Side-chain swaps in a minibinder against a Microscilla STAS/SEC14 domain-containing protein

The site on this STAS/SEC14 domain-containing protein from Microscilla mixes aromatic and aliphatic side chains with polar groups and exposed loop backbone. A binder has to cover the nonpolar surface while supplying hydrogen-bond partners for the groups it shields from water. All structures and outcomes here are computed predictions, not laboratory measurements.

Target sequence: METLFSDQFNDITYNKENGIHYHILKPTTAQMTEAEFKQMLLNWKQLMFSCNPQWILVDSLNFHFPISPTLQTWVVQNITMPVLAIGSVIKYFFVLPEEFISQLSISQFTDEANNVSQEGKIKYFSSKEAAEIWLKSND

Starting 79-residue minibinder: MEPSLRELVEEYLELLREIAREARGNRRIRRQARRLAREAERALRRGEGDLRRFLSHHFFAIDPGFAEYLARRERRRRR

Modelled complex:
């Protein structure tokens, strides 16, 4: 595990054995300002652009900053979409509290006939270990 | 004065309802907006801790199609 960046809010690491770039969000994010939140994500984006990542994992289990609707739009436009567009990216793993995963699964069960959003890149898990198991089984 | 967590969730709920109305010809976007609206409503009923959890995690629960819709919607409004 190689550390690319680390501060009070997040760790950004790379594990060459499984090829995953990890973004681990910390409990101190409860005390972030909006400016600190934007800077954290811009720094992470810059690192992803420089690494040619294949598998990206974002672990939000300890993330506590409340994202406003306006800020969410900024994140989508300036962070999420640009990172998904990196040509090397195969999968983007989001790790969320389990209650958010369960609701996603139920909601998506009935959309298969019209499901276009699975362009194949984003997967949701309740732990980073589950994502690692999935990658090993589907590598 | 900064909005409370409740005010932020209420603002998000209004946005989600607007998206559900404007996307009625797109089943995936409409369904996702309605799902998130139900989650916002649940957080409003349950109070402070659920409000923060909603605001912190709903962003990561957005599927790529919904994320792209939001980005396109914002671009249209800026033109």
């Amino acid at each position: 595990m190689e550390t690319l960046f680390s501060d009070q809010f997040n760790d950004i690491t790379y594990n060459k054995e499984n090829g995953i770039h990890y973004h681990i969000l910390k409990p101190t994010t409860a005390q972030m300002t909006e400016a600190e939140f934007k800077q954290m994500l811009l720094n992470w984006k810059q690192l992803m652009f420089s690494c040619n990542p294949q598998w990206i994992l974002v672990d939000s289990l300890n993330f506590h900053f409340p994202i406003s609707p306006t800020l969410q739009t900024w994140v989508v436009q300036n962070i999420t979409m640009p990172v998904l567009a990196i040509g090397s990216v195969i999968k983007y793993f989001f790790v969320l509290p389990e209650e958010f995963i369960s609701q996603l699964s139920i909601s998506q069960f009935t959309d298969e006939a019209n499901n276009v959003s699975q362009e194949g890149k984003i997967k949701y898990f309740s732990s980073k270990e589950a994502a690692e198991i999935w990658l090993k089984s589907n590598d | 004065m900064e909005p409370s967590l409740r005010e932020l969730v209420e603002e998000y709920l209004e946005l989600l309802r607007e998206i559900a109305r404007e996307a009625r010809g797109n089943r995936r976007i409409r369904r996702q907006a309605r799902r998130l609206a139900r989650e916002a409503e649940r957080a409003l009923r349950r109070g402070e801790g659920d409000l923060r959890r909603f605001l912190s995690h709903h962003f990561f629960a957005i599927d790529p199609g919904f994320a792209e819709y939001l980005a396109r919607r914002e671009r249209r409004r800026r033109r």

Each variant is made from the parent, the best design so far, and compared with it. Swaps always refer to the binder and carry forward only where stated.

(1) With R52A+S56Q, the parent is predicted to remain the better binder. Ala52 loses the arginine's hydrogen bond to the target's His64 backbone and its contact with Pro66. Gln56 still bonds to target His64 but not Phe65, and the pose shifts. A looser hold on this loop may explain the decline.

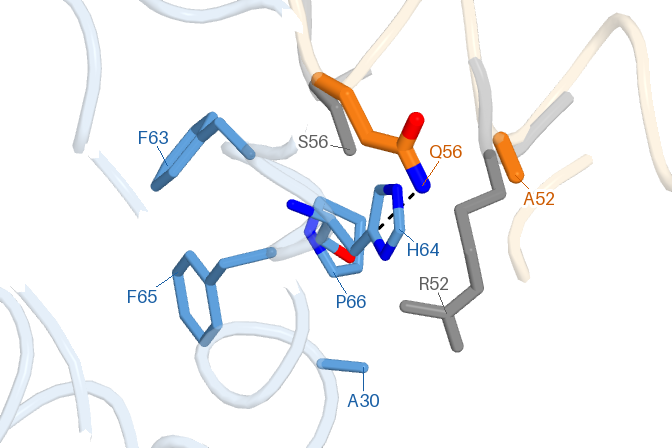
R52A+S56Q near target Phe63, His64, Phe65 and Pro66, with old side chains gray, new ones orange and target residues blue. Throughout, dashed lines are the polar contacts of just the one model drawn; the description keeps to bonds found in a majority of the models.

(2) R52E+H57D+F60M is predicted to weaken binding greatly. Glu52 lets go of the target loop, Asp57 loses the backbone bond to target Ser60, and Met60 leaves target Phe63 and Phe94. The binder moves, and its Arg53 loses a salt bridge to target Glu99. No single swap can be blamed.

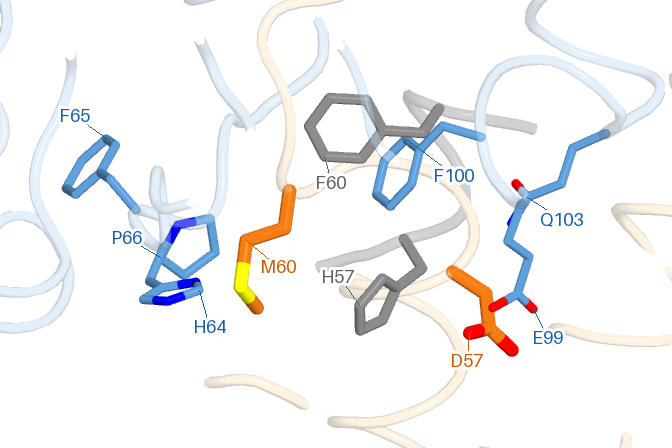
H57D+F60M near target Glu99, Phe100 and Gln103, with the old binder laid onto the new pose.

(3) In modelled binding, Q32E+E39N is about unchanged. Binder position 32 only grazes target Leu104 in either form. Asn39 gives up contact with target Gln103, while binder Ala61 gains target Phe100. These differences seem either minor or offsetting.

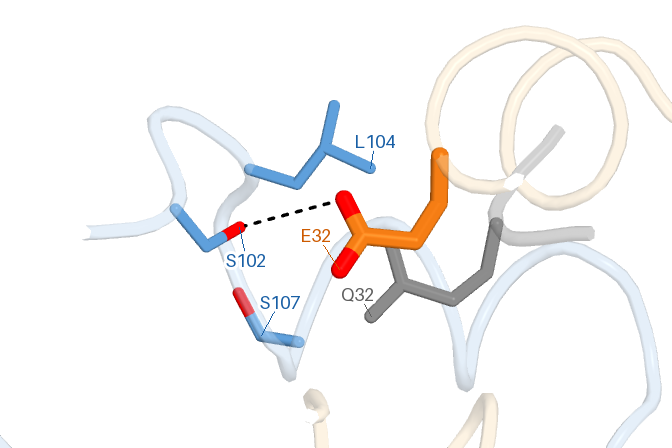
Q32E beside target Ser102, Leu104 and Ser107.

(4) H57Q+A61M is expected to leave binding roughly as it is. Gln57 keeps target Phe100 but loses Ser60 and Pro97, and Met61 meets target Val75 instead of Leu104. Binder Ser56 switches its hydrogen bonding from the target's His64 and Phe65 backbone to that of Phe63, which may compensate.

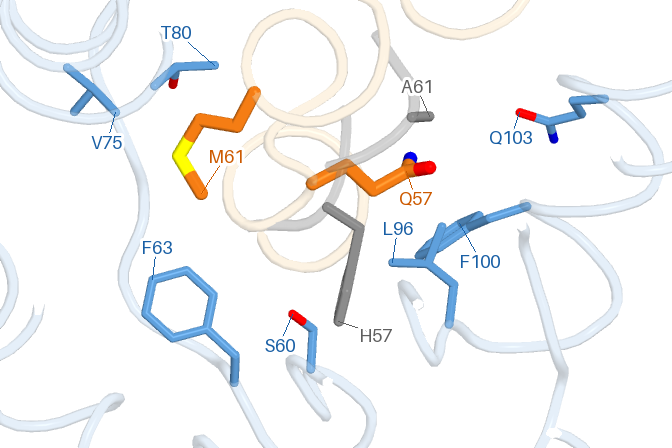
H57Q+A61M among target Ser60, Phe63, Val75 and Phe100.

(5) Introducing D63T+E74A+R78T gives a predicted improvement in binding, and this variant becomes the parent. Thr63 lies loosely against target Asp111 and Tyr124, Ala74 draws back from target Thr73 and Gln77, and Thr78 has no lasting partner. Removing a negative charge near Asp111 might help, but the contacts do not explain the gain.

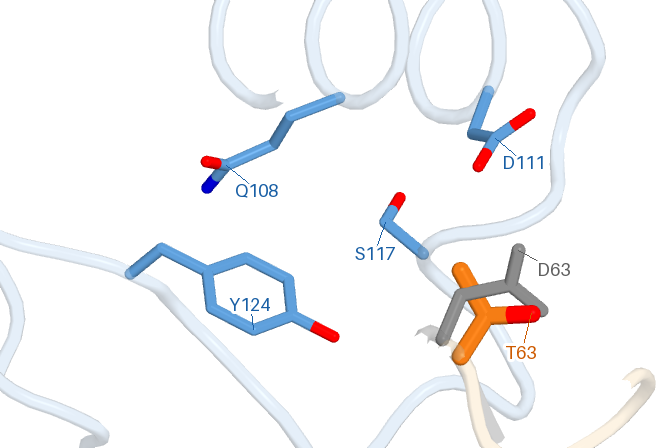
D63T near target Gln108, Asp111 and Tyr124.

(6) By the model's reckoning, F59L+F60N+A74S binds far more weakly than the parent. Binder Phe60 nestles among target Val58, Ser60, Phe63 and Leu96, whereas Asn60 makes only glancing contacts. Leu59 trades target Ile67 and Val75 for Gln72, Ser74 sits free, and the pose changes. A small amide probably suits this largely nonpolar pocket poorly.

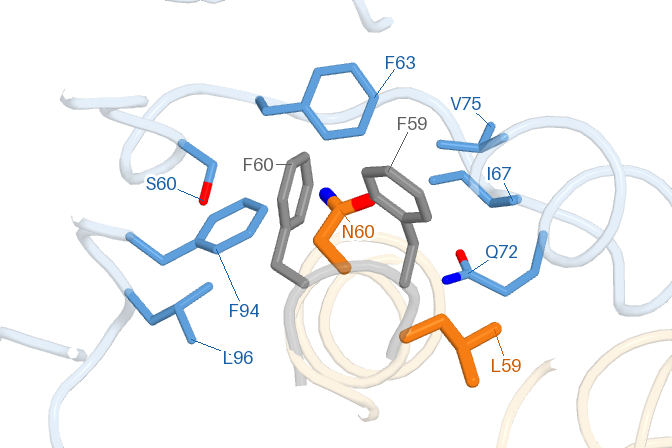
F59L+F60N among target Phe63, Ile67, Gln72, Val75 and Leu96.

(7) If Y12S+R52M+H57V goes ahead, the parent is expected to stay the better binder. Ser12 lacks the tyrosine's reach, losing hydrogen bonds to target Gln72 and the backbone of Ile67 and Ser68. Met52 retains target Pro66 without the His64 bond, and Val57 retains target Pro97 and Phe100 without Ser60. The remaining packing apparently cannot replace the polar contacts.

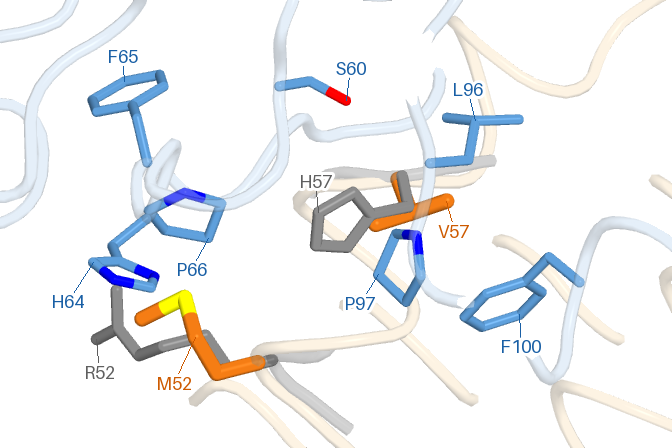
R52M+H57V near target His64, Pro66, Pro97 and Phe100.

(8) S56L+F60V+E68W is predicted to weaken binding severely. The variant cannot be placed reliably on the target, so its contacts are unknown. It removes both the hydroxyl that bonds to the target loop and the ring that fills the pocket, and adds bulk where binder Glu68 meets target Met81.

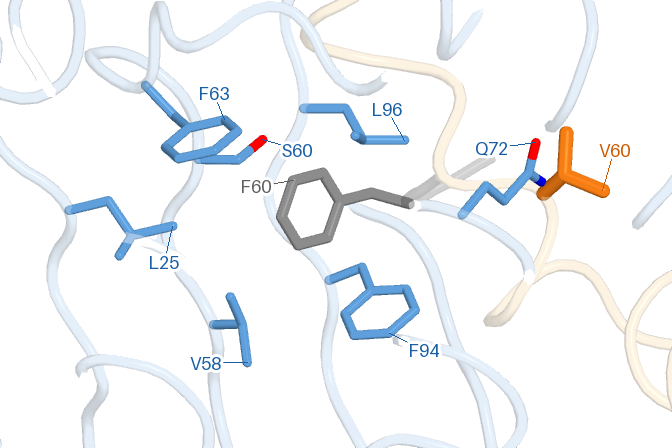
F60V laid onto the earlier design's pose, near target Val58, Phe63 and Leu96.

(9) Modelled binding is impaired in F59I+P64L. Ile59 exchanges target Ile67 and Val75 for Gln72. Leu64 extends beyond the proline's partner, target Ile122, to Met81, Leu84, Gln118 and Glu119. However, binder Tyr12 stops packing against target Gln72, binder His58 loses its bond to that residue, and binder Phe60 leaves target Phe63. These losses may outweigh the added surface.

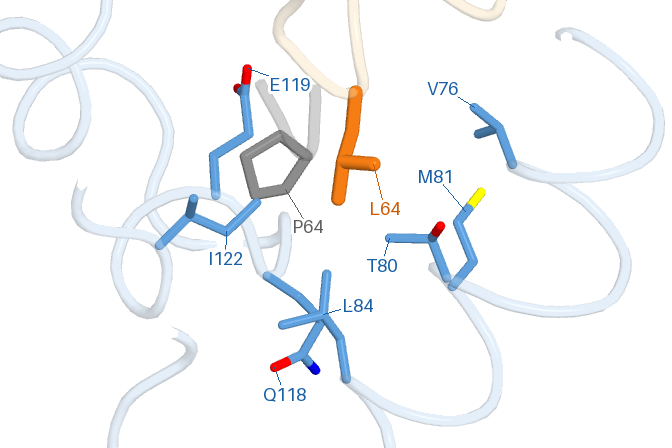
P64L among target Met81, Leu84, Glu119 and Ile122.

(10) Y12S+R52V+P64F is expected to weaken binding sharply. Ser12 and Val52 forfeit their predecessors' bonds to the target backbone, while Phe64 moves from target Ile122 to Thr80, Leu84, Tyr92 and Phe94. The binder repositions, and its Ser56 also loses its loop bonds, suggesting a broad loss of polar anchoring.

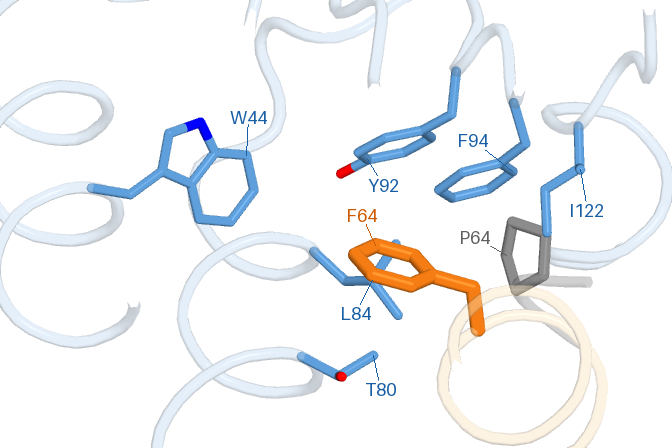
P64F near target Leu84, Tyr92 and Phe94, with the old binder laid onto the new pose.

(11) Introducing H57Y+F60M+L70K brings a large predicted decline in binding. Tyr57 bonds to the target backbone at Ser60, Leu61 and Phe63, and Lys70 trades packing against target Val76 for a bond to Thr73. Met60 reaches target Phe94 and Tyr124 but loses Val58 and Phe63. New hydrogen bonds seemingly fail to offset the altered packing.

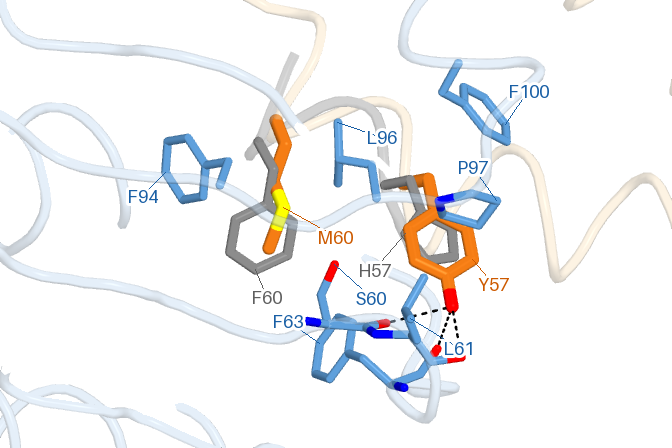
H57Y+F60M among target Ser60, Phe63, Phe94 and Phe100.

(12) The model rates Y12T+F54W+P64M a weaker binder than the parent. Thr12 loses the tyrosine's hydrogen bonds, and Trp54 merely brushes target Phe100 and Gln103. Met64 adds target Thr80, Leu84, Tyr92 and Phe94, but the pose shifts and binder Glu68 leaves target Met81. Bulk at position 64 may disturb the fit elsewhere.

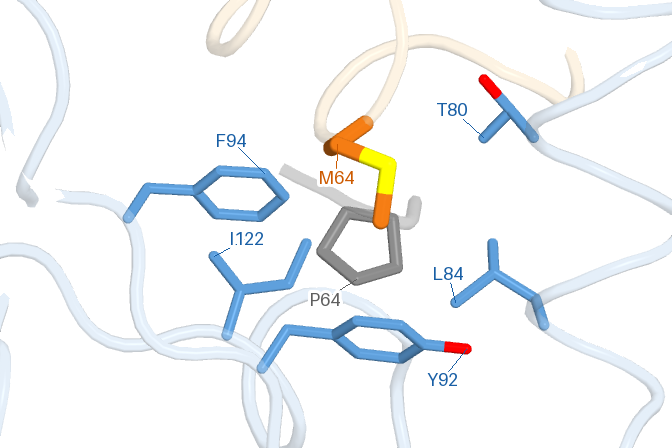
P64M near target Thr80, Leu84 and Ile122, with the old binder laid onto the new pose.

(13) With E39M+I62L, the variant is predicted to outperform the parent, and it takes over that role. Where Glu39 only skims target Gln103, Met39 rests against both Gln103 and Phe100. Leu62 preserves a backbone hydrogen bond to target Tyr124. A flexible nonpolar chain against an aromatic ring plausibly helps, although neither swap is tested alone.

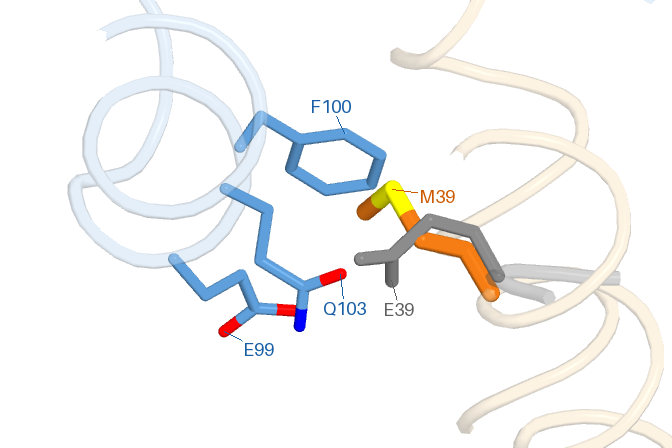
E39M beside target Glu99, Phe100 and Gln103.

(14) H57W+E68M is predicted to weaken binding. Trp57 gains target Leu96 but drops the bond to the Phe63 backbone, and binder Arg53 loses its salt bridge to target Glu99. Met68 contacts target Met81 as the glutamate does, so the bulky indole is the likelier cause.

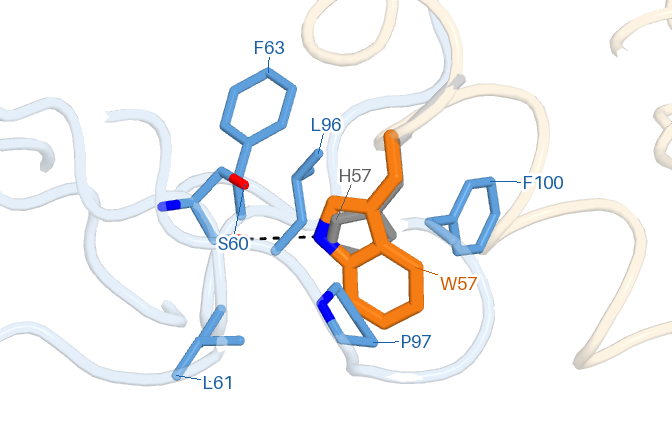
H57W among target Ser60, Phe63, Leu96 and Phe100.

(15) Computed binding is heavily impaired in M39K+F60W+T63L. Lys39 loses target Phe100, and Leu63 finds target Val76. Trp60 keeps target Phe63 but leaves Leu25, Val58 and Ser60 for Phe37, Ile67 and Phe94, suggesting that the larger ring cannot sit where phenylalanine does.

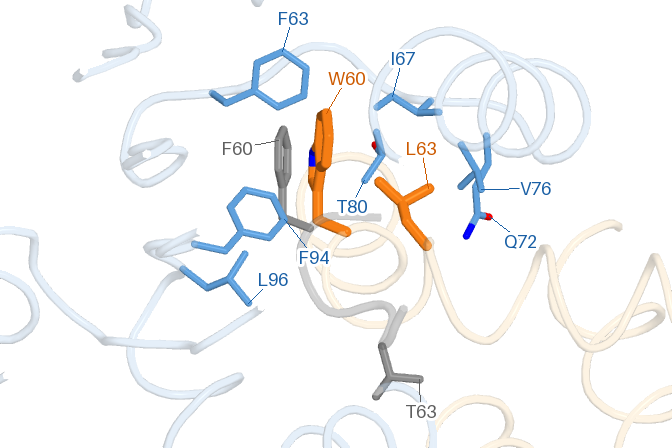
F60W+T63L near target Phe63, Ile67, Val76 and Phe94.

(16) R35S+T63N+G65K is expected to weaken binding. Ser35 and Asn63 replace light contacts with hydrogen bonds to target Gln103 and Asp111, respectively. Lys65 loses the glycine's backbone bond to target Glu119, and binder Glu68 parts from target Met81. The new bonds may gain little in competition with water.

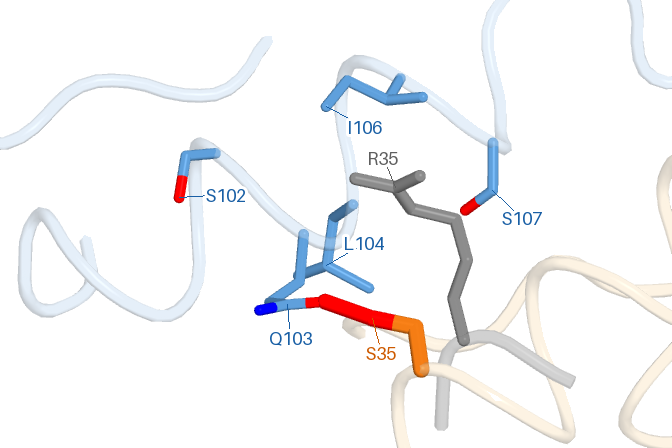
R35S near target Gln103, Ile106 and Ser107.

(17) Introducing D50A+H57Q+F59I yields a predicted improvement in binding, and all three swaps are kept. Gln57 preserves the histidine's bonds to the target's Ser60 and Phe63 backbone and adds one to the Ser60 side chain. Ile59 holds target Ile67, Gln72 and Val75 but not Val76, while binder position 50 stays out of contact. The amide's fit may contribute, but H57Q and F59I each appear earlier without a gain, so context probably matters.

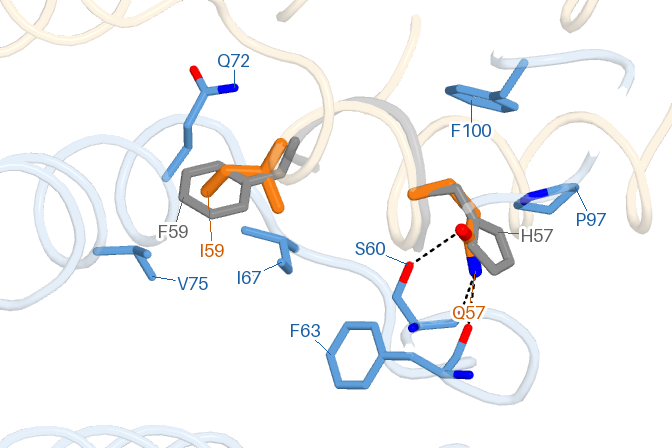
H57Q+F59I among target Ser60, Phe63, Ile67, Gln72 and Val75.

The best design overall is variant 17, which carries E39M+D50A+H57Q+F59I+I62L+D63T+E74A+R78T. It is predicted to bind far better than the starting design, with a confidently modelled interface.

Final sequence: MEPSLRELVEEYLELLREIAREARGNRRIRRQARRLARMAERALRRGEGALRRFLSQHIFALTPGFAEYLARRARRRTR

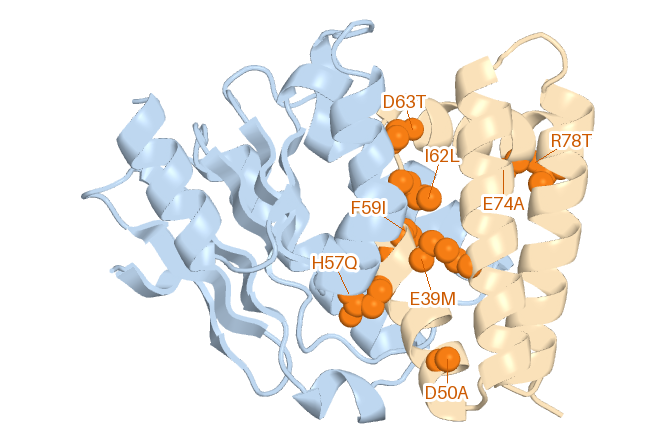
The final complex, with the target pale blue, the binder pale orange and side chains that differ from the start as orange spheres.

Because every variant combines swaps, the preferences at single positions are inferences. The predictions most consistently favor phenylalanine at binder position 60, in the pocket lined by target Leu25, Val58, Phe63 and Leu96. Every variant with methionine, asparagine, valine or tryptophan there fares far worse. They also favor binder Tyr12, Arg52 and Ser56 as hydrogen-bond partners for the target backbone from Phe63 to Ser68, and a medium-sized polar residue, glutamine or histidine, at binder position 57.

Around this core, the predictions favor nonpolar side chains: binder Met39 against target Phe100, binder Ile59 or Phe59 against target Ile67 and Val75, and the compact binder Pro64 against target Ile122. They argue against shortening residue 12, enlarging residue 57 or 64, and adding peripheral contacts at the expense of the pocket or the loop hydrogen bonds.